Scientist: The target is Restriction system protein Mrr-like N-terminal domain-containing protein, from Actinomycetes bacterium: MATSSSDSNLPSFNVLQEALLLMFKTFPGQSFTNLEIEKFVVQELGISDDAQKIPREKSRTELQYRLAWARTKAKGAGLIVRDGTKSWKSSP

The starting nanobody, numbered sequentially like the target, is: QVQLVETGGGLVQAGGSLRLSCAASGRTSGIRIMAWFRQAPGTEREFVALITSNGLAKYADSVKGRFVISRDNDKNMAYLQMNSLKSEDTAIYYCGAAQRRGFRGTLDASGYDYWGQGTQVTVSS

Predicted structure:
């Protein structure tokens, strides 16, 4: 059930960040691409196909935008680091 | 009810390859995660690889880079390509399927709703 704001069917930033961090806890020491993170979060939280299609920009969905921000915040908090140009792993 | 059947096991020399197949039948529409586990004598089933219906594949550290899991959702098949086989890979390989979403418990055998009967893989040195 969607609200009039464009993202009512998407989990909050905090829920998305918790799912992202759960991924690294579930697979410790492994690296994940941005796409793998998206797939994990979608599967973990049961995000619908319709919610996955919510646009933000021509080349990016609202979910992708929020996950990019969740990764940036997690990096800023010292919880994850880059492992290449488009990949991430948990901080040591 | 879902039934799983593994095929493709056998005897292979170290350094060789095998491809395992897992066919799912019955009420398969809700299968969200398919996985391979293995069991050597005197041990519990250990996680090898999983693949989600949206195509995320993850592996145990011991097989990463050597094994590739894949899935054909239309045919209800999962596959495990096993390359660079080692004697330590000798085990009965089991296909498991889970109808729930989410990753809790999916690295443990208890997280799966259905199992095949297994197929033996033996790697000779």
């Amino acid at each position: 059930m969607a609200t009039s704001s464009s993202d009512s069917n998407l989990p909050s930033f905090n829920v998305l960040q918790e799912a992202l961090l759960l991924m690294f806890k579930t697979f410790p020491g492994q690296s994940f691409t941005n796409l793998e993170i998206e797939k994990f979060v979608v599967q973990e939280l049961g995000i619908s196909d319709d919610a996955q299609k919510i646009p933000r920009e021509k080349s990016r969905t609202e979910l992708q935008y929020r996950l990019a921000w969740a990764r940036t915040k997690a990096k800023g908090a010292g919880l994850i680091v880059r492992d290449g140009t488009k990949s991430w792993k948990s901080s040591p | 009810q879902v039934q799983l059947v593994e095929t493709g096991g056998g005897l292979v020399q170290a350094g060789g390859s095998l491809r395992l197949s897992c066919a799912a039948s019955g009420r398969t529409s809700g299968i969200r995660i398919m996985a391979w586990f293995r069991q050597a004598p005197g041990t519990e089933r250990e996680f090898v690889a999983l693949i989600t219906s949206n195509g995320l594949a993850k592996y145990a550290d011991s097989v990463k880079g050597r094994f590739v899991i894949s899935r054909d959702n239309d045919k209800n098949m999962a596959y495990l390509q096993m390359n660079s086989l080692k004697s330590e890979d000798t085990a009965i390989y089991y296909c498991g399927a889970a109808q729930r979403r989410g990753f809790r418990g999916t690295l443990d055998a208890s997280g799966y709703d259905y199992w095949g009967q297994g197929t033996q893989v033996t790697v000779s040195s």

All structures and effects on binding here are a model's predictions, not measurements.

What does p.Asn54Gln + p.Leu56Lys + p.Arg101Tyr do to the nanobody's binding strength?

Colleague: In the binder's CDR2, Asn54 hydrogen-bonds with target Lys39, and Leu56 rests against target Glu36, Lys39 and Phe40. In CDR3, Arg101 touches target Leu45 and Gly46. Predicted binding strength falls sharply, and no reliable pose emerges. Lysine may sit badly beside the target's own Lys39, though any of the mutations could be responsible.

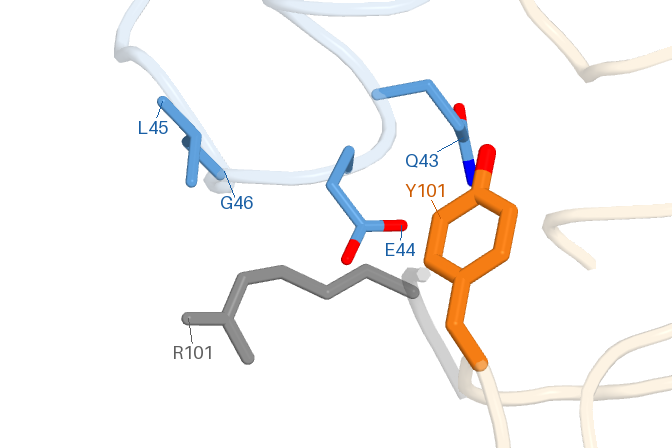
The p.Arg101Tyr mutation is overlaid on the parent pose, with the old side chain gray, the new one orange and target Gln43, Glu44, Leu45 and Gly46 blue. The close-ups each come from a single predicted structure, whose polar contacts are dashed; the discussion ignores those that don't recur across predictions.

Scientist: Does p.Asn54Leu + p.Phe103Ile + p.Arg104Ile outperform the parent sequence?

Colleague: Binder Asn54 bonds with target Lys39. Binder Phe103 contacts target Phe27, Phe40, Gln43 and Glu44, while binder Arg104 grazes Glu44. The variant is predicted to underperform. The pose shifts: Leu54 meets target Lys39 and Gln43, both isoleucines reach target Leu22, and Ile103 keeps the backbone bond to Glu44. Losing the bonds to Lys39 may loosen CDR2, since binder Leu56 also leaves target Glu36 and Lys39.

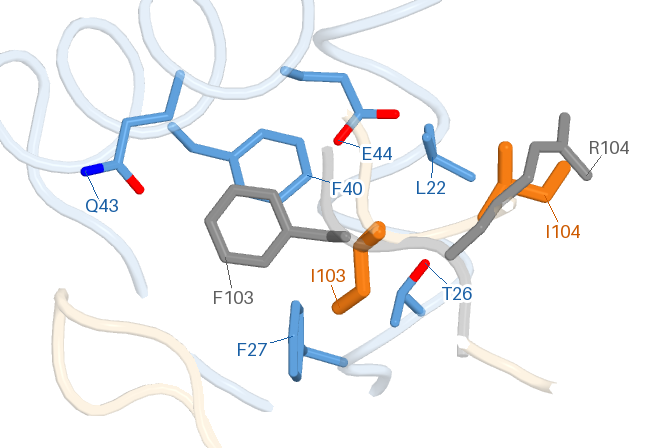
Here p.Phe103Ile + p.Arg104Ile appears with target Leu22, Thr26, Phe27, Phe40, Gln43 and Glu44.

Scientist: Would p.Arg32Asn + p.Gly55Trp + p.Phe103Lys be a gain or a loss?

Colleague: Binder Arg32 and Gly55 only brush target Gln43 and Lys39, respectively, while Phe103 lies against target Phe27 and Phe40. A large loss is predicted, with no dependable placement. Burying a charge among aromatic rings is probably costly, and tryptophan may not fit where glycine does.

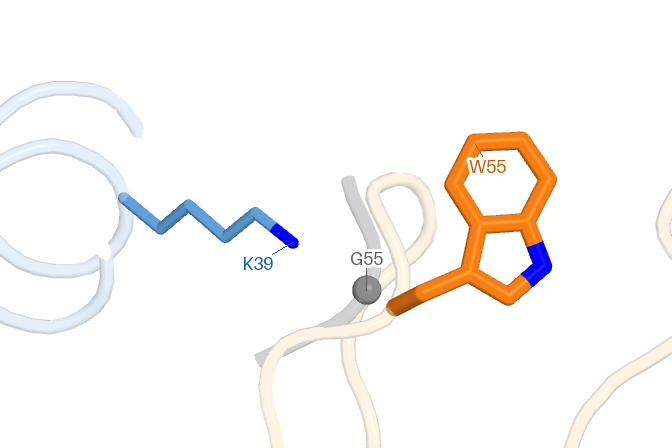
The p.Gly55Trp mutation is overlaid on the parent pose beside target Lys39.

Scientist: How does p.Asn54Leu + p.Tyr59Phe affect binding?

Colleague: Binder Asn54 bonds with target Lys39, and the backbone of Tyr59 bonds with target Gln30. Modelled binding weakens greatly, and the pose is uncertain. Leucine's side chain cannot hydrogen-bond, which may contribute, but the earlier Leu54 variant still docks, so that is an incomplete explanation.

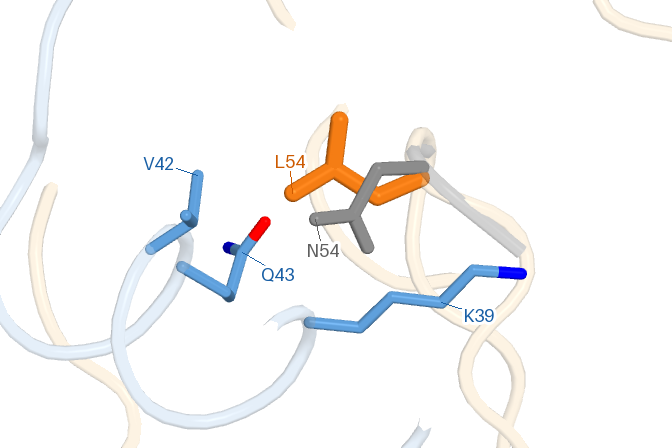
An overlay on the parent pose shows p.Asn54Leu with target Lys39, Val42 and Gln43.

Scientist: Does p.Leu50Phe + p.Asn54Tyr + p.Arg101Lys beat the parent sequence?

Colleague: Binder Leu50 skims target Phe27, Asn54 bonds with target Lys39, and Arg101 meets target Leu45 and Gly46. The variant is predicted to do far worse, without a convincing complex. The added rings might crowd CDR2 against the target.

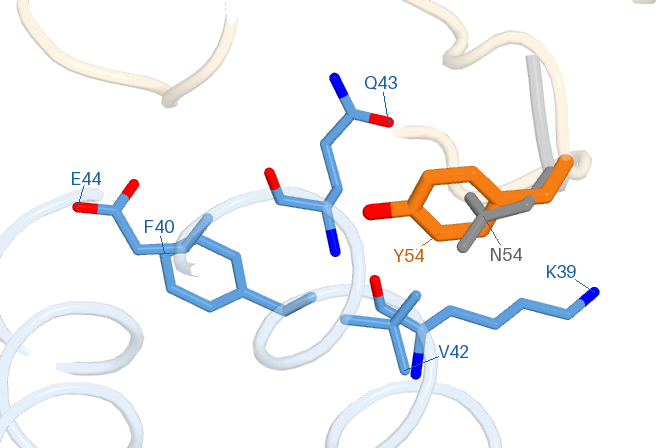
The p.Asn54Tyr mutation is laid onto the parent pose near target Lys39, Phe40 and Gln43.

Scientist: Is p.Leu50Val + p.Gly102Ala + p.Phe103Tyr a gain or a loss?

Colleague: Binder Leu50 lightly touches target Phe27, and Gly102 lightly touches target Gln43 and Glu44. Binder Phe103 contacts all of those and target Phe40. The prediction is a heavy loss, with no settled pose. Tyrosine's hydroxyl may lack a partner on this hydrophobic patch, or alanine may restrict the loop.

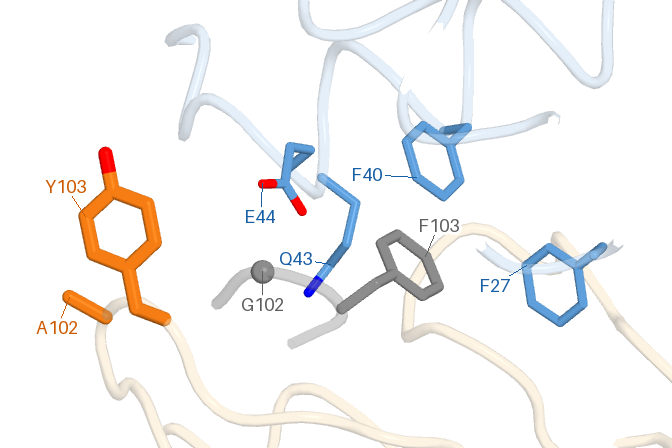
An overlay on the parent pose shows p.Gly102Ala + p.Phe103Tyr with target Phe27, Phe40, Gln43 and Glu44.

Scientist: What is the impact of p.Thr52Ser + p.Lys58Asp + p.Tyr59Gln?

Colleague: Binder Thr52 touches target Gln43. Binder Lys58 lies along target Phe27 and Phe32 and, like the backbone of Tyr59, bonds with target Gln30. Computed binding strength drops steeply, leaving no trustworthy pose. Aspartate lacks lysine's long hydrocarbon stem, so it probably suits those rings poorly.

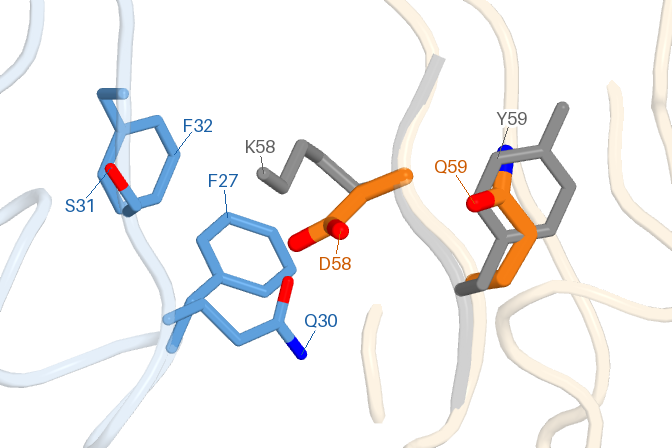
Here p.Lys58Asp + p.Tyr59Gln is overlaid on the parent pose with target Phe27, Gln30, Ser31 and Phe32.

Scientist: Does p.Thr52Met + p.Asn54Arg + p.Tyr59Phe outperform the parent sequence?

Colleague: The original residues contact target Gln43, Lys39 and Gln30, respectively. No, it is expected to underperform badly, and its placement is unresolved. Methionine and arginine may be too long for a loop sitting so close to the target helix.

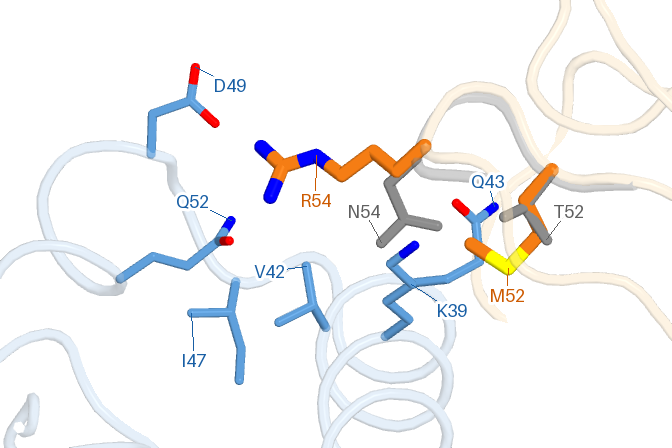
On the parent pose, p.Thr52Met + p.Asn54Arg is shown near target Lys39, Gln43, Ile47 and Asp49.

Scientist: Would p.Lys58Ser + p.Tyr59His + p.Leu107Ser help or hurt?

Colleague: Binder Lys58 and Leu107 both cover target Phe27, with Lys58 also on target Phe32 and Gln30, and Tyr59 bonding to Gln30. It is predicted to hurt greatly, with no clear binding mode. The small serines probably leave the target's aromatic patch poorly covered.

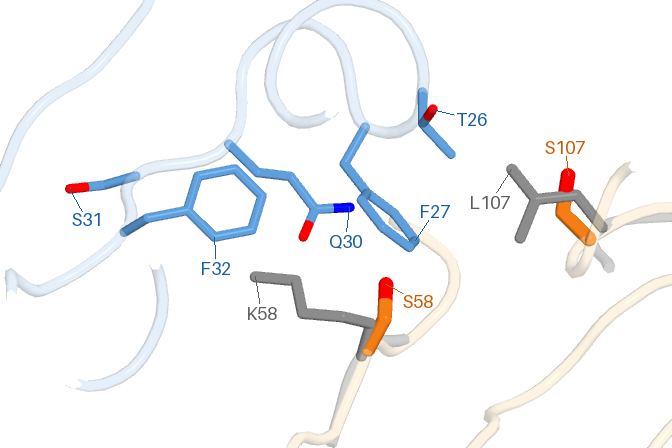
An overlay on the parent pose shows p.Lys58Ser + p.Leu107Ser with target Thr26, Phe27, Gln30 and Phe32.

Scientist: What does p.Ser53Gly + p.Leu56Ser do to binding?

Colleague: Binder Ser53 just reaches target Gln43, and Leu56 sits against target Glu36, Lys39 and Phe40. Predicted binding is much weaker, and no pose is credible. Serine probably cannot replace leucine's packing on the helix, while glycine may make the loop floppier.

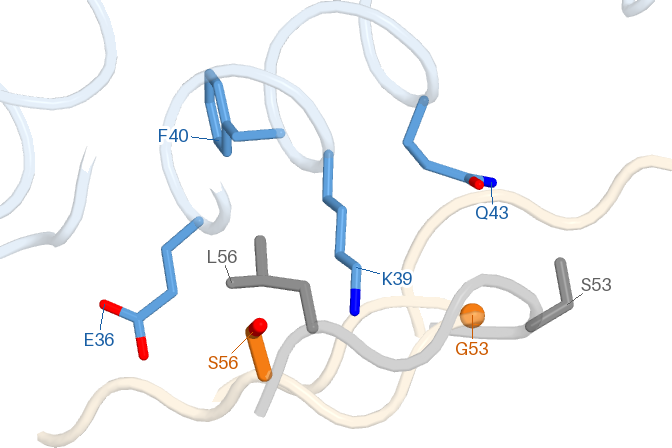
Here p.Ser53Gly + p.Leu56Ser appears with target Glu36, Lys39, Phe40 and Gln43.

Scientist: Does p.Arg32Lys + p.Tyr59Arg beat the parent sequence?

Colleague: Binder Arg32 grazes target Gln43, and Tyr59 bonds through its backbone to target Gln30. Yes, the variant is predicted to outperform, and it becomes the parent sequence. Both new residues keep the old contacts. Elsewhere, binder Leu50 settles on target Phe27, and Lys58 trades its bond with target Gln30 for one to the target's Ser31 backbone and a salt bridge with its Glu36. Some contact with target Lys39 is lost. The benefit may be indirect, as the mutated residues' own contacts don't explain it.

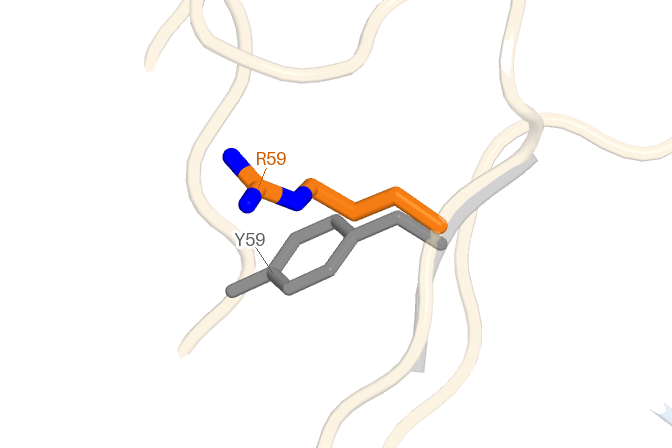
The p.Tyr59Arg mutation is shown with no target residue close enough to draw.

Scientist: Would p.Lys58Leu + p.Phe103Ile + p.Leu107Asn be a gain or a loss?

Colleague: Besides those polar contacts, binder Lys58 lies on target Phe27 and Phe32. Binder Phe103 contacts target Phe27, Phe40, Gln43 and Glu44, and Leu107 touches target Thr26 and Phe27. It is a predicted gain, and all three mutations carry forward.

Leu58 keeps the aromatic contacts without the salt bridge, which suggests that hydrophobic cover matters more there. Ile103 retains target Phe40, Gln43 and the backbone bond to Glu44. Asn107 adds a hydrogen bond to the target's Thr26 backbone, and binder framework residue Phe47 now meets target Phe27. No mutation can be credited alone, and Ile103 also appears in an earlier losing variant.

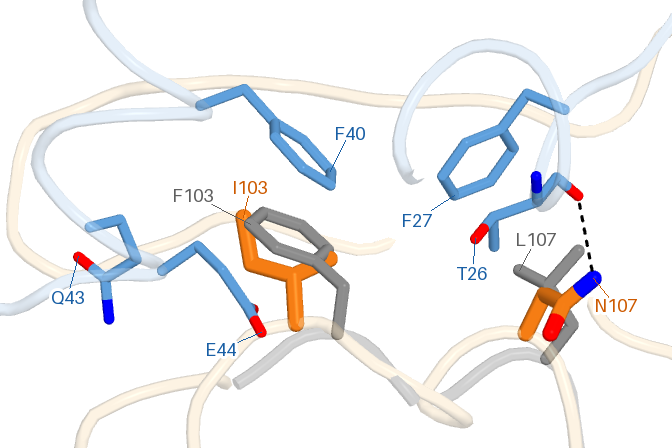
Here p.Phe103Ile + p.Leu107Asn appears with target Thr26, Phe27, Phe40, Gln43 and Glu44.

Scientist: How does p.Ser53Pro + p.Leu58Phe + p.Asn107Asp affect binding?

Colleague: Binder Ser53 now hydrogen-bonds to target Gln43, Leu58 covers target Phe27 and Phe32, and Asn107 bonds with target Thr26. Modelled binding strength decreases sharply. Phe58 reaches further, to target Met23 and Phe40, but Pro53 merely rests on target Gln43, and Asp107 hardly reaches target Thr26. Neither proline nor charged aspartate can donate a hydrogen bond, and the lost bonds may outweigh the extra packing.

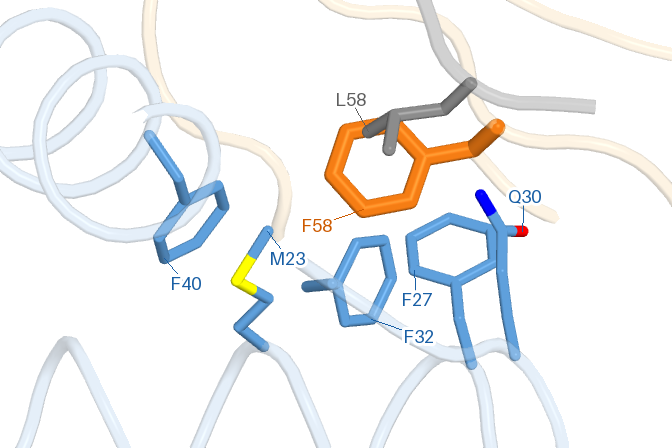
The p.Leu58Phe mutation is shown among target Met23, Phe27, Gln30, Phe32 and Phe40.

Scientist: Does p.Asn54Arg + p.Leu58Val outperform the parent sequence?

Colleague: Binder Asn54 bonds to the backbone of target Lys39, and Leu58 lies on target Phe27 and Phe32. No, it is predicted to fall far short. Val58 keeps both rings, while Arg54 swaps Lys39 for the target's Ile47 backbone and a salt bridge with its Asp49. Binder Ile103 loses target Gln43. Arginine's new bonds may not substitute for asparagine's short link to the helix, or valine may fill its space less well.

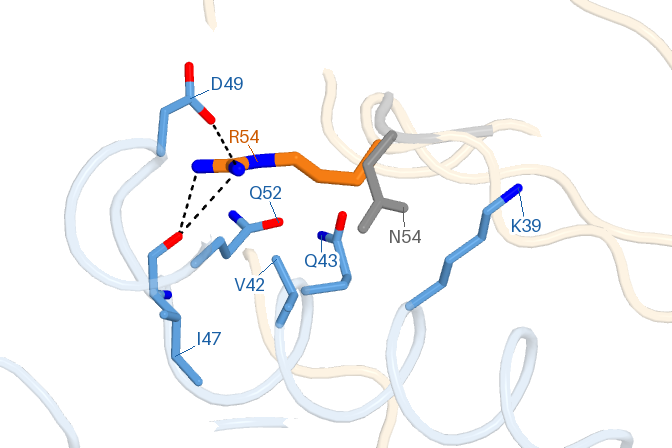
The p.Asn54Arg mutation is shown near target Lys39, Gln43, Ile47 and Asp49.

Scientist: Is p.Arg59Tyr + p.Arg100Gly + p.Asp108Lys a gain or a loss?

Colleague: Binder Arg59 bonds through its backbone to target Gln30, while Arg100 and Asp108 make no lasting contact with the target. A gain is predicted, and this becomes the parent sequence. The restored Tyr59 keeps the backbone bond, and neither Gly100 nor Lys108 engages the target steadily. These contacts don't explain the gain, though CDR3's shape or flexibility might change.

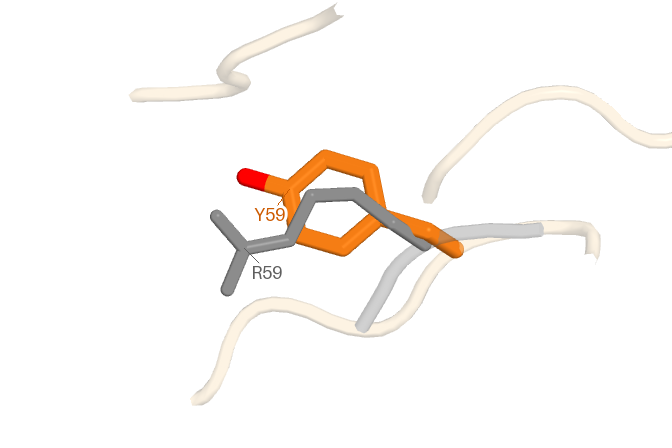
The p.Arg59Tyr mutation is shown with no target residue near enough to include.

Scientist: What is the impact of p.Leu56His + p.Arg101Pro + p.Asn107Asp?

Colleague: Binder Leu56 sits on target Glu36, Lys39 and Phe40, Arg101 now only brushes target Gln43, and Asn107 rests against target Thr26. Expected binding strength plunges, and no firm pose remains. Histidine may be too polar for leucine's site, and proline may distort CDR3. Both variants with Asp107 fare badly, though neither isolates it.

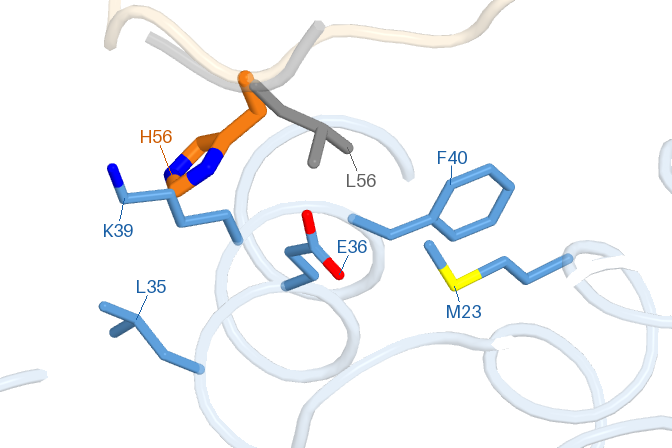
The p.Leu56His mutation is overlaid on the parent pose with target Met23, Leu35, Glu36, Lys39 and Phe40.

Scientist: Does p.Leu58Trp + p.Tyr59Leu beat the parent sequence?

Colleague: Binder Leu58 now contacts target Phe27, Phe32 and Phe40, and Tyr59 bonds with target Gln30. No, its predicted binding is far worse. Trp58 adds target Met23 and Gln30, and Leu59 keeps the backbone bond. However, binder Asp61 loses its bond to target Gln30, Ile103 leaves target Gln43, and Arg104 loses its backbone bond to target Glu44. The bulky ring may gain local contact by displacing other parts of the interface.

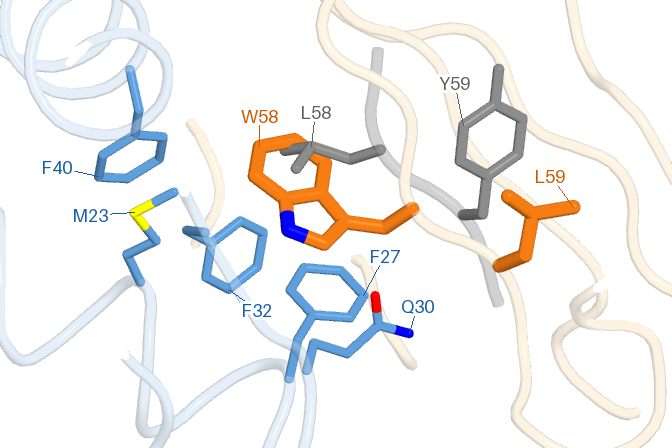
Here p.Leu58Trp + p.Tyr59Leu appears with target Met23, Phe27, Gln30, Phe32 and Phe40.

Scientist: Which design is best overall?

Colleague: It carries p.Arg32Lys + p.Lys58Leu + p.Arg100Gly + p.Phe103Ile + p.Leu107Asn + p.Asp108Lys. Its interface is confidently modelled, and it is predicted to do far better than the start: QVQLVETGGGLVQAGGSLRLSCAASGRTSGIKIMAWFRQAPGTEREFVALITSNGLALYADSVKGRFVISRDNDKNMAYLQMNSLKSEDTAIYYCGAAQGRGIRGTNKASGYDYWGQGTQVTVSS

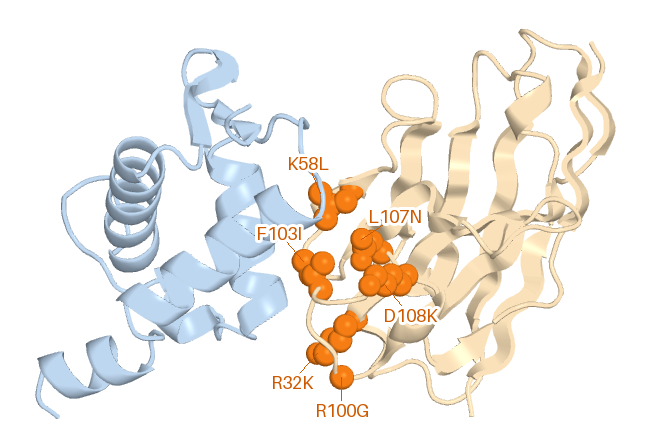
The whole final complex shows the target in pale blue and the binder in pale orange, with side chains that differ from the start as orange spheres.

Scientist: What does this target want from a binder?

Colleague: The predictions favor medium-sized hydrophobic side chains over the target's Phe27, Phe32 and Phe40. Binder Leu56, Leu58 and Ile103 supply them, helped by framework Phe47.

Around that patch, they favor polar partners. Binder Asn54 bonds to the target's Lys39 backbone, and the small Thr52 and Ser53 meet target Gln43. Binder Asp61 and the Tyr59 backbone hold target Gln30. The backbones of binder Ile103 and Arg104 bond with target Glu44, which also forms a salt bridge with Arg104, and binder Asn107 rests on target Thr26.

They disfavor replacing binder Asn54, putting polar or charged residues at 56, using aromatic or undersized residues at 58, lysine or tyrosine at 103, and aspartate or serine at 107. Every variant combines mutations, so these preferences are inferred. Overall, the predictions favor covering the aromatic patch while preserving the surrounding hydrogen bonds over adding bulk for extra contact.